# Varying a minibinder against the arabinose operon regulatory protein

The target was the arabinose operon regulatory protein from Pseudomonadota.

Target sequence: MFPPGEIHHYGRHPDASEWYHQWVYFRPRAYWQEWLTWPTIFAQTGFFRPDEARQPHFSELFGQIISAGQGEGRYSELLAINLLEQLLLRRMAVINESLHPPMDSRVRDACQYISDHLADSHFDIASVAQHVCLSPSRLSHLFRQQLGISVLSWREDQRISQAKLLLSTTRMPIATVGRNVGFDDQLYFSRVFKKCTGASPSEFRAGCE

Starting binder sequence: LLHRRLNKSTIKEGLREYFKKEGIDVSEKELEESVENHYEAYSRILKHVVGKKPEEVTVEETEKIIEENNIYMLHK

Here is the predicted structure of the unmutated complex.
């Protein structure tokens, strides 16, 4: 019987070329199916080629899977399967990171600066750009590229999020909530809040009760 | 092509298509070594699962055996 989680493998030939070729065959655990997403050559056969920056790590892990699978200890096959699961998860993390690259530190710093100055009604894009040592044009481009919305729209979203928190957790008057999150005009605050949330500030607060 | 025997020639053809499709640049020597390793892997699977040699099956039969037994193979 070829049980679930069984690993069979083949190591490098003694006369190996420039390419150190390794392979395993296995029956996957049921919950692995979404991780088995590779182009196939013939039936369910994939070719794992991690990017150069991570290749030594994946090569080491692949060798550990093979070594564990060749072992005769009581838990050697379970260890090999556990290591194979780790390999699949690390591959999925690399794929996901390529689709969603890490946020630029200057965009992160811009977000922090906006949050620290959320209530400042004189705040503008030039002040954020100066803080992160970018031109306003470059900041606007980079910010939209990485967050999908403008600096000012992002700030507005943060102001409304803060207002929702104050409305639900305090008895602060509506007008005071608006001012605390950086709105000079209560009518404008109420309009933006309703646009963003679907309810007026007073209606939203009533729903929390 | 599916009715062809599982041999190094059919595996080589499949690997050329795969490397070309995926944009993976390999030397002829690397391709030949990959063919040898894939052939060995299929030989072991066929022996283990059905007790057969590659020359006793077609590519289509091999794919069916692998799929029906829920077997996956990963090459590095």
């Amino acid at each position: 019987m070829f049980p679930p989680g069984e690993i069979h493998h083949y190591g490098r030939h003694p006369d190996a070329s420039e390419w150190y070729h390794q392979w395993v065959y296995f029956r996957p655990r049921a919950y692995w199916q979404e991780w088995l997403t590779w182009p196939t050559i013939f039936a369910q056969t994939g070719f794992f080629r991690p990017d150069e920056a991570r290749q030594p790590h994946f090569s080491e892990l692949f060798g550990q899977i093979i070594s564990a699978g060749q072992g005769e200890g009581r838990y050697s096959e379970l260890l090999a399967i556990n290591l194979l699961e780790q390999l699949l998860l690390r591959r999925m993390a690399v794929i996901n990171e390529s689709l969603h690259p890490p946020m630029d530190s200057r965009v992160r710093d811009a977000c922090q600066y906006i949050s620290d100055h959320l209530a400042d009604s004189h705040f503008d894009i030039a002040s954020v750009a100066q803080h992160v040592c970018l031109s306003p044009s470059r900041l606007s481009h980079l910010f939209r590229q990485q967050l999908g919305i403008s600096v000012l729209s992002w700030r507005e979203d943060q102001r409304i999020s803060q207002a929702k928190l104050l409305l639900s957790t305090t008895r602060m008057p509506i007008a005071t909530v608006g001012r605390n999150v950086g709105f000079d005009d209560q009518l404008y605050f109420s309009r933006v809040f309703k646009k963003c949330t679907g309810a007026s500030p007073s209606e939203f607060r009533a729903g929390c009760e | 092509l599916l009715h062809r025997r599982l041999n190094k020639s059919t595996i080589k053809e499949g690997l050329r298509e795969y490397f070309k499709k995926e944009g993976i640049d390999v030397s002829e020597k690397e391709l030949e070594e990959s063919v040898e390793n894939h052939y060995e892997a299929y030989s072991r699977i066929l022996k283990h699962v059905v007790g057969k040699k590659p020359e006793e099956v077609t590519v289509e039969e091999t794919e069916k055996i692998i799929e029906e037994n829920n077997i996956y193979m990963l090459h590095k």

All structures and binding effects described here were predicted by computation, not measured.

## 1. N37Q and H75Q

The predicted grip of the N37Q/H75Q mutant loosened relative to the starting binder, which remained the reference, meaning the best design so far. In the binder's second helix, Q37 added a hydrogen bond to the backbone of target H21 and reached target W23. In the binder's terminal strand, Q75 kept the backbone bonds to target G46 and F48 but lost the histidine's hydrogen bond and packing with target H21. That loss may have outweighed the gain, though neither mutation was tested alone.

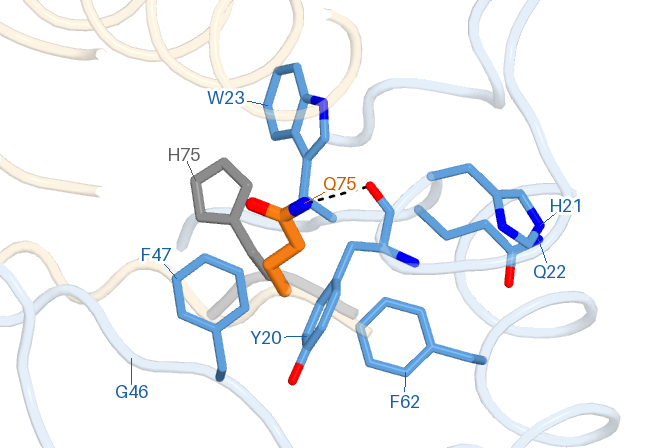
Binder H75Q, with the old side chain in gray, the new one in orange, and target residues including H21, W23 and F47 in blue. Here and below, any dashes link polar atoms that lie close in one sampled model; only those that persist from model to model count as bonds in the text.

## 2. H38D and I45E

With H38D and I45E, the complex was predicted to be far less stable. In the reference, these second-helix positions lay against greasy target side chains, H38 against I41 and F47, and I45 against Y25. The mutant could not be placed reliably on the target. Burying negative charges on such a surface is a plausible cause, but the blame could not be divided between them.

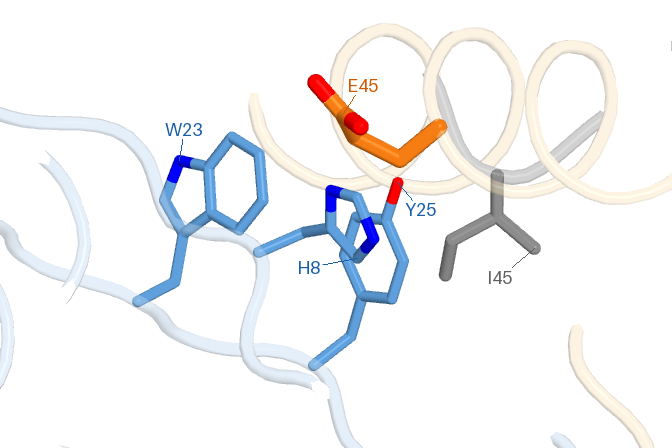
Binder I45E, overlaid on the reference pose beside target H8, W23 and Y25.

## 3. R44K

Against the reference, R44K was predicted to leave binding about the same, and it was not kept. The arginine, in the second helix, rested on target Y10 and W23, whereas lysine touched only W23. Keeping a long, positively charged side chain beside that tryptophan was apparently enough.

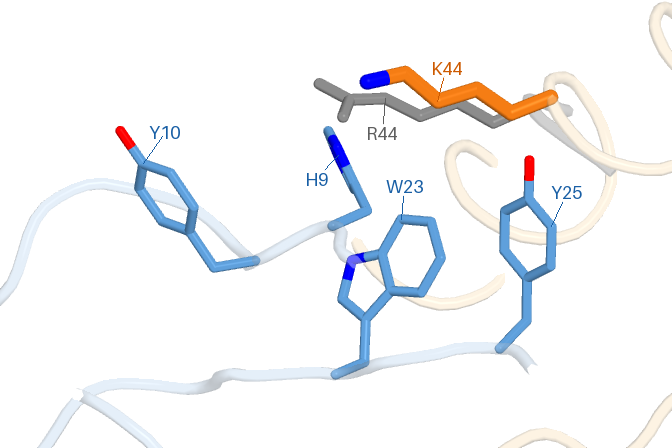
Binder R44K with target H9, Y10, W23 and Y25.

## 4. Y18F and I45M

The modelled grip tightened with Y18F and I45M, and this mutant became the reference. In the first helix, F18 gave up the tyrosine's hydrogen bond to the backbone of target F47, but stayed against target P39, I41 and F47 and added T40. In the second helix, M45 met target Y25, as isoleucine had.

Phenylalanine may suit a largely nonpolar patch, and flexible methionine may fit more closely against an aromatic ring. Since the mutations arrived together, neither can take the credit alone.

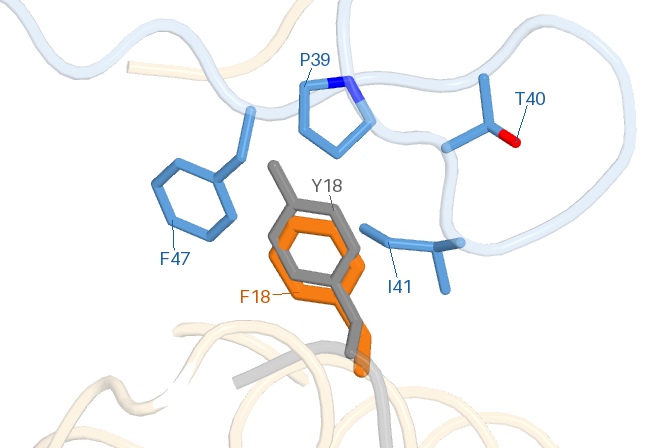
Binder Y18F with target P39, T40, I41 and F47.

## 5. E63I

With E63I, the complex was predicted to be about as stable as before, so the reference stood. In the third helix, glutamate touched target F42 and A43 and hydrogen-bonded to the backbone of A43. Isoleucine kept both neighbours without that bond, suggesting that the bond contributed little or was easily offset.

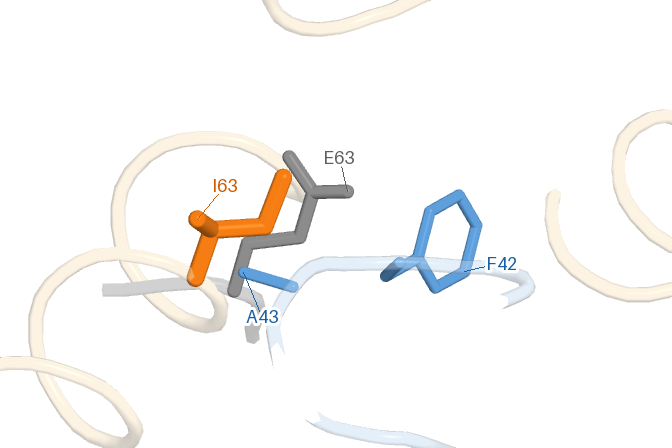
Binder E63I beside target F42 and A43.

## 6. E63K

Compared with the reference, E63K made neither a better nor a poorer predicted binder, and was set aside. Lysine also lay against target F42 and A43 without the hydrogen bond. Acidic, nonpolar and basic side chains had now fared alike, so charge seemed to matter little here.

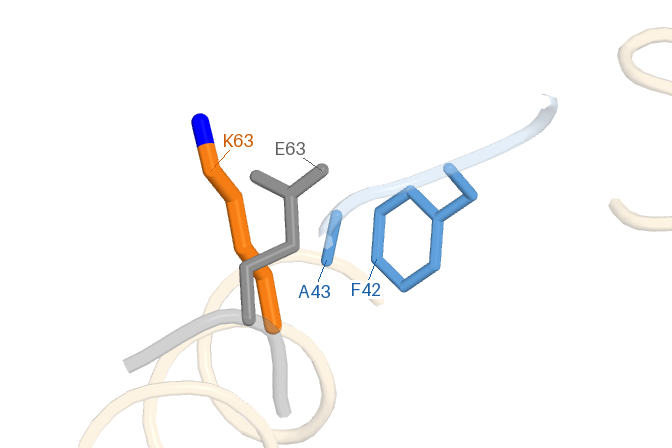
Binder E63K beside target F42 and A43.

## 7. M73Y

The computed grip of the M73Y mutant neither tightened nor loosened appreciably, and methionine stayed. At this strand position, both residues touched target Y25 and T45 and made backbone hydrogen bonds with target Q44 and G46. The site appeared to accept either large side chain with the backbone pairing intact.

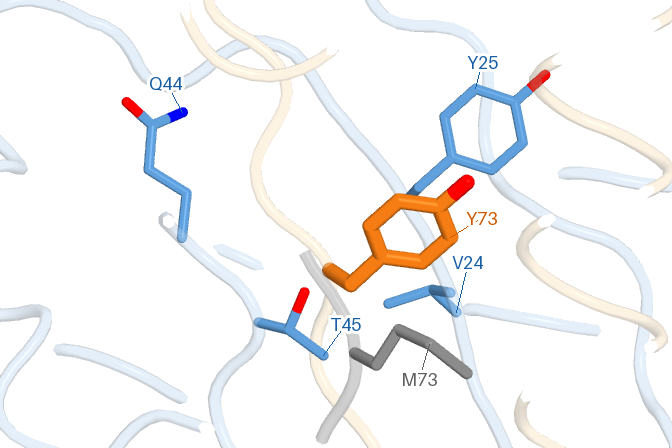
Binder M73Y with target V24, Y25, Q44 and T45.

## 8. N69W

Once the binder acquired N69W, the predicted complex was far less stable. N69, in the third helix, had used its backbone to hydrogen-bond with target R27. The mutant adopted a different pose, with W69 pairing with the backbone of target F26 and lying among target P28, L36, T40 and Q44. Binder Y72 had occupied much of that site, so the bulky tryptophan may have competed with the binder's own strand.

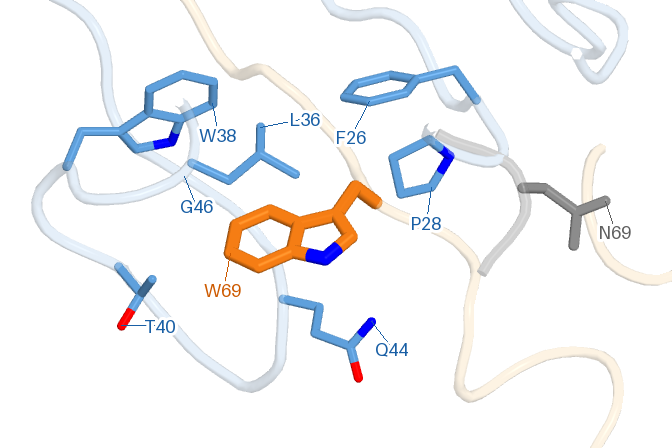
Binder N69W near target F26, P28, L36, T40 and Q44, with the reference binder overlaid on the new pose.

## 9. I66L

Against the reference, I66L was predicted to give a better binder, and it was carried forward. This third-helix residue still leaned on target Q44, and now its backbone also hydrogen-bonded to that residue. Leucine branches farther from the backbone than isoleucine and generally suits helices better, which may have let this segment settle against the target.

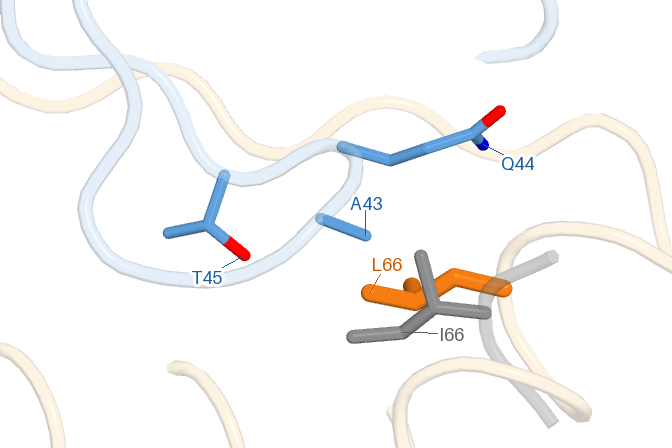
Binder I66L with target A43, Q44 and T45.

## 10. N69G

The predicted grip loosened sharply with N69G. The reference had a hydrogen bond from the backbone of N69 to target R27, while the mutant yielded no trustworthy arrangement. Glycine could in principle make the same bond, so that contact alone did not explain the result. Since tryptophan had also fared badly, asparagine may support a local shape that leads the binder from its helix into its strand.

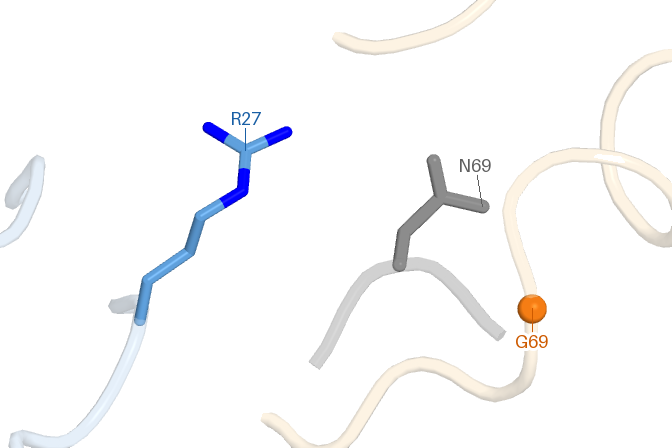
Binder N69G, overlaid on the reference pose near target R27.

## 11. H75S and K76Y

With H75S and K76Y, the modelled complex became much less stable. In the reference, the backbone of binder H75 paired with target G46 and F48, and that of binder K76 with target Q22. The lysine also hydrogen-bonded to target S59 and touched target F48 and F62.

In the mutant the pose shifted: S75 paired with target V24 and F26, while Y76 paired with target Q44 and lay near target P28 and L36. The strand had slipped out of register, perhaps because the new tyrosine favored the site used by binder Y72, although the mutations were not separated.

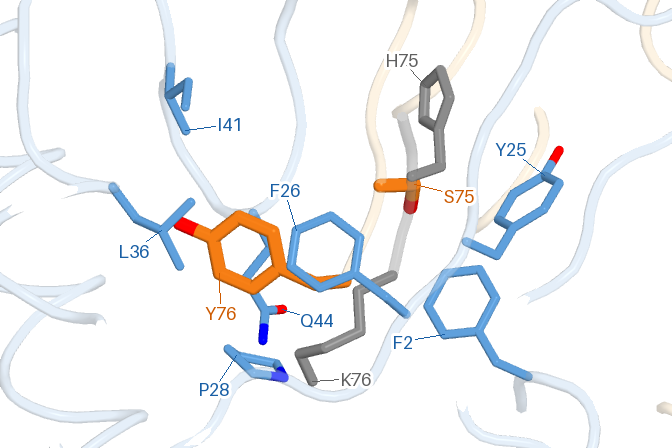
Binder H75S and K76Y near target F2, Y25, F26, P28, L36 and Q44, with the reference binder overlaid on the new pose.

## 12. H38F

H38F was predicted to improve on the reference, and the mutant took its place. Histidine had only grazed target I41, T45 and F47 from the second helix, whereas phenylalanine sat firmly against them. A larger, nonpolar ring probably filled this mostly hydrophobic patch better. That reading also fits the poor showing of the earlier double mutant with aspartate here.

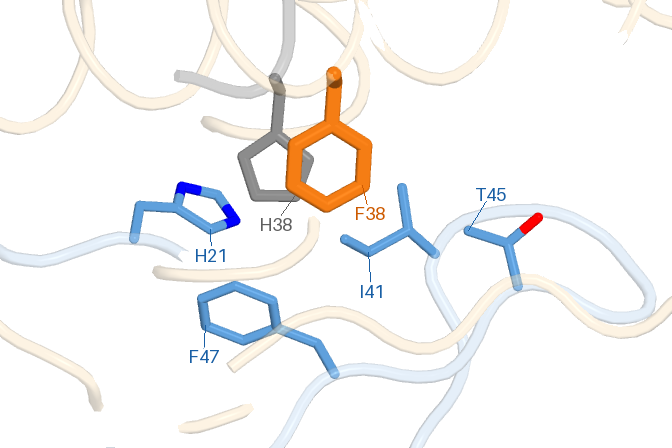
Binder H38F with target H21, I41, T45 and F47.

## 13. L74I

The computed grip of the L74I mutant loosened. From the binder's strand, leucine reached into a pocket formed by target V24, F26, W38, F48 and F62. Isoleucine preserved the backbone pairing with V24 but no longer nestled against V24 or F62, and binder Y72 lost touch with target W38 and G46. Leucine and isoleucine are the same size, so the pocket seemed to select for shape as well as greasiness.

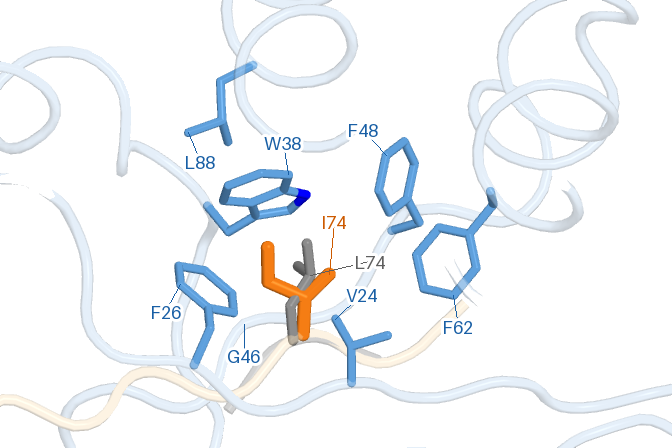
Binder L74I among target V24, F26, W38, F48 and F62, with the reference binder overlaid on the new pose.

## 14. S34N

With S34N, the complex was expected to be about as stable as before, and serine was retained. In the second helix, S34 hydrogen-bonded to target W19, while asparagine only brushed target W19, H21 and F47. The hydrogen bond appeared dispensable, perhaps because water could stand in for it.

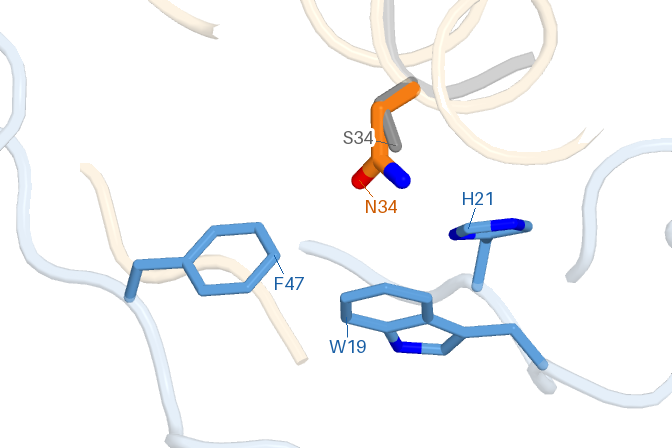
Binder S34N with target W19, H21 and F47.

## 15. F18L

Against the reference, F18L was predicted to make a far poorer binder. Leucine touched the same target residues as phenylalanine, namely P39, T40, I41 and F47, so the contacts did not explain the drop. One possibility is that this first-helix position needs the broad face of an aromatic ring, which both tyrosine and phenylalanine had supplied.

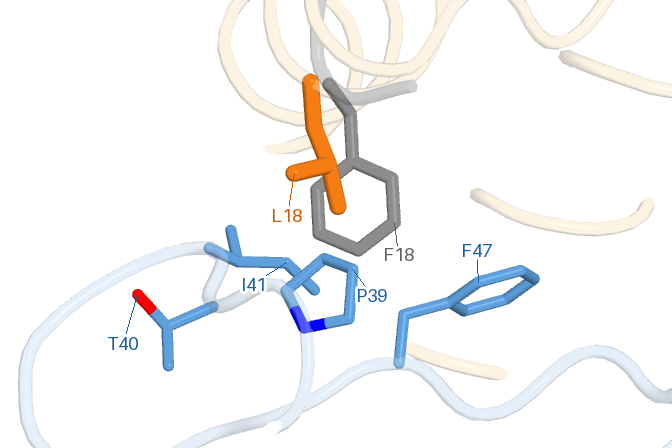
Binder F18L with target P39, T40, I41 and F47.

## 16. S34H and R44K

The modelled grip loosened with S34H and R44K. H34 traded the serine's hydrogen bond to target W19 for contact with target H21 and F47, while K44 stayed on target W23. Farther away, binder E22 lost its salt bridge and backbone hydrogen bond to target R49.

R44K alone had made little difference, which casts suspicion on the bulk of histidine at position 34. That earlier test used a different reference, however, so the inference is tentative.

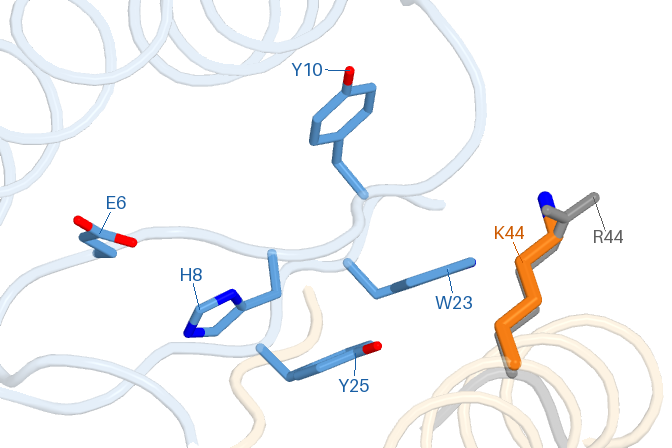
Binder R44K with target residues including Y10, W23 and Y25.

## 17. A41F

Once the binder acquired A41F, the complex was predicted to be far less stable. The small alanine in the second helix had sat directly against target W23, and with phenylalanine no dependable pose emerged. There was probably too little room for a ring between the helix and the tryptophan.

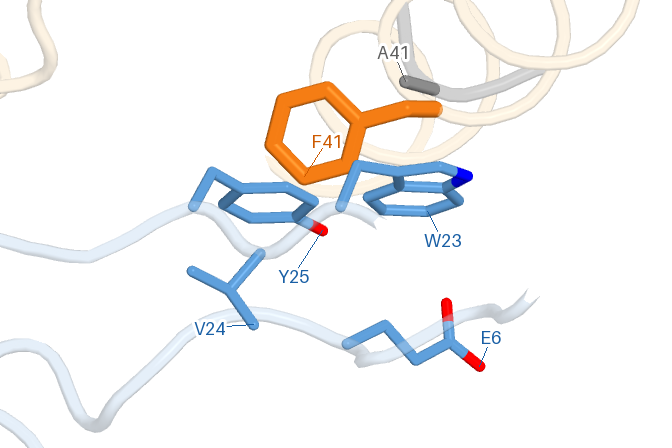
Binder A41F, overlaid on the reference pose beside target E6, W23, V24 and Y25.

## The final design and what the target wants

The best design was mutant 12, which carried Y18F, H38F, I45M and I66L and was predicted to bind far better than the starting binder.

Final binder sequence: LLHRRLNKSTIKEGLREFFKKEGIDVSEKELEESVENFYEAYSRMLKHVVGKKPEEVTVEETEKILEENNIYMLHK

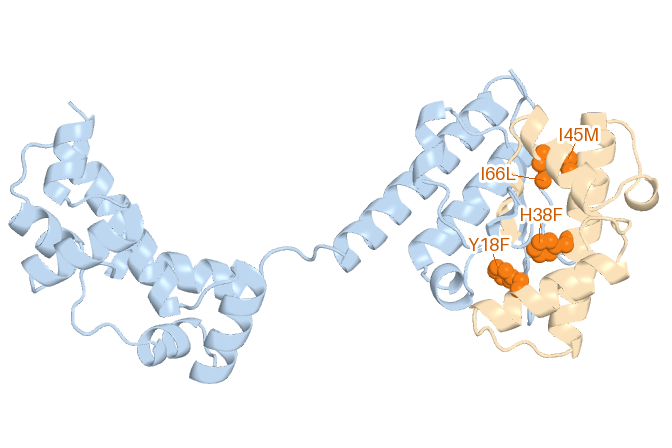
The whole final complex, with the target in pale blue, the binder in pale orange, and side chains that differ from the start as orange spheres.

The predictions favored a binder whose terminal strand, residues 72 to 76, paired its backbone with target Q22, V24 and F26 on one side and Q44, G46 and F48 on the other. Leucine at binder position 74 suited the aromatic pocket better than isoleucine, while position 73 accepted methionine or tyrosine. Binder N69 was best left alone, and so apparently were H75 and K76, though those changed only in double mutants.

On the binder's helices, the favored design placed phenylalanines at 18 and 38 against target I41 and F47, a small alanine at 41 against target W23, methionine at 45 against target Y25, and leucine at 66 beside target Q44. There was more freedom at binder position 63, and lysine at 44 and asparagine at 34 were each tolerated alone.

The predictions argued against acidic residues at binder positions 38 and 45 together, bulk at 41, loss of the ring at 18, and changes that pulled the strand out of register. Overall, well-fitted nonpolar side chains and intact backbone pairing seemed to matter more than the side-chain hydrogen bonds at binder positions 18, 34 and 63.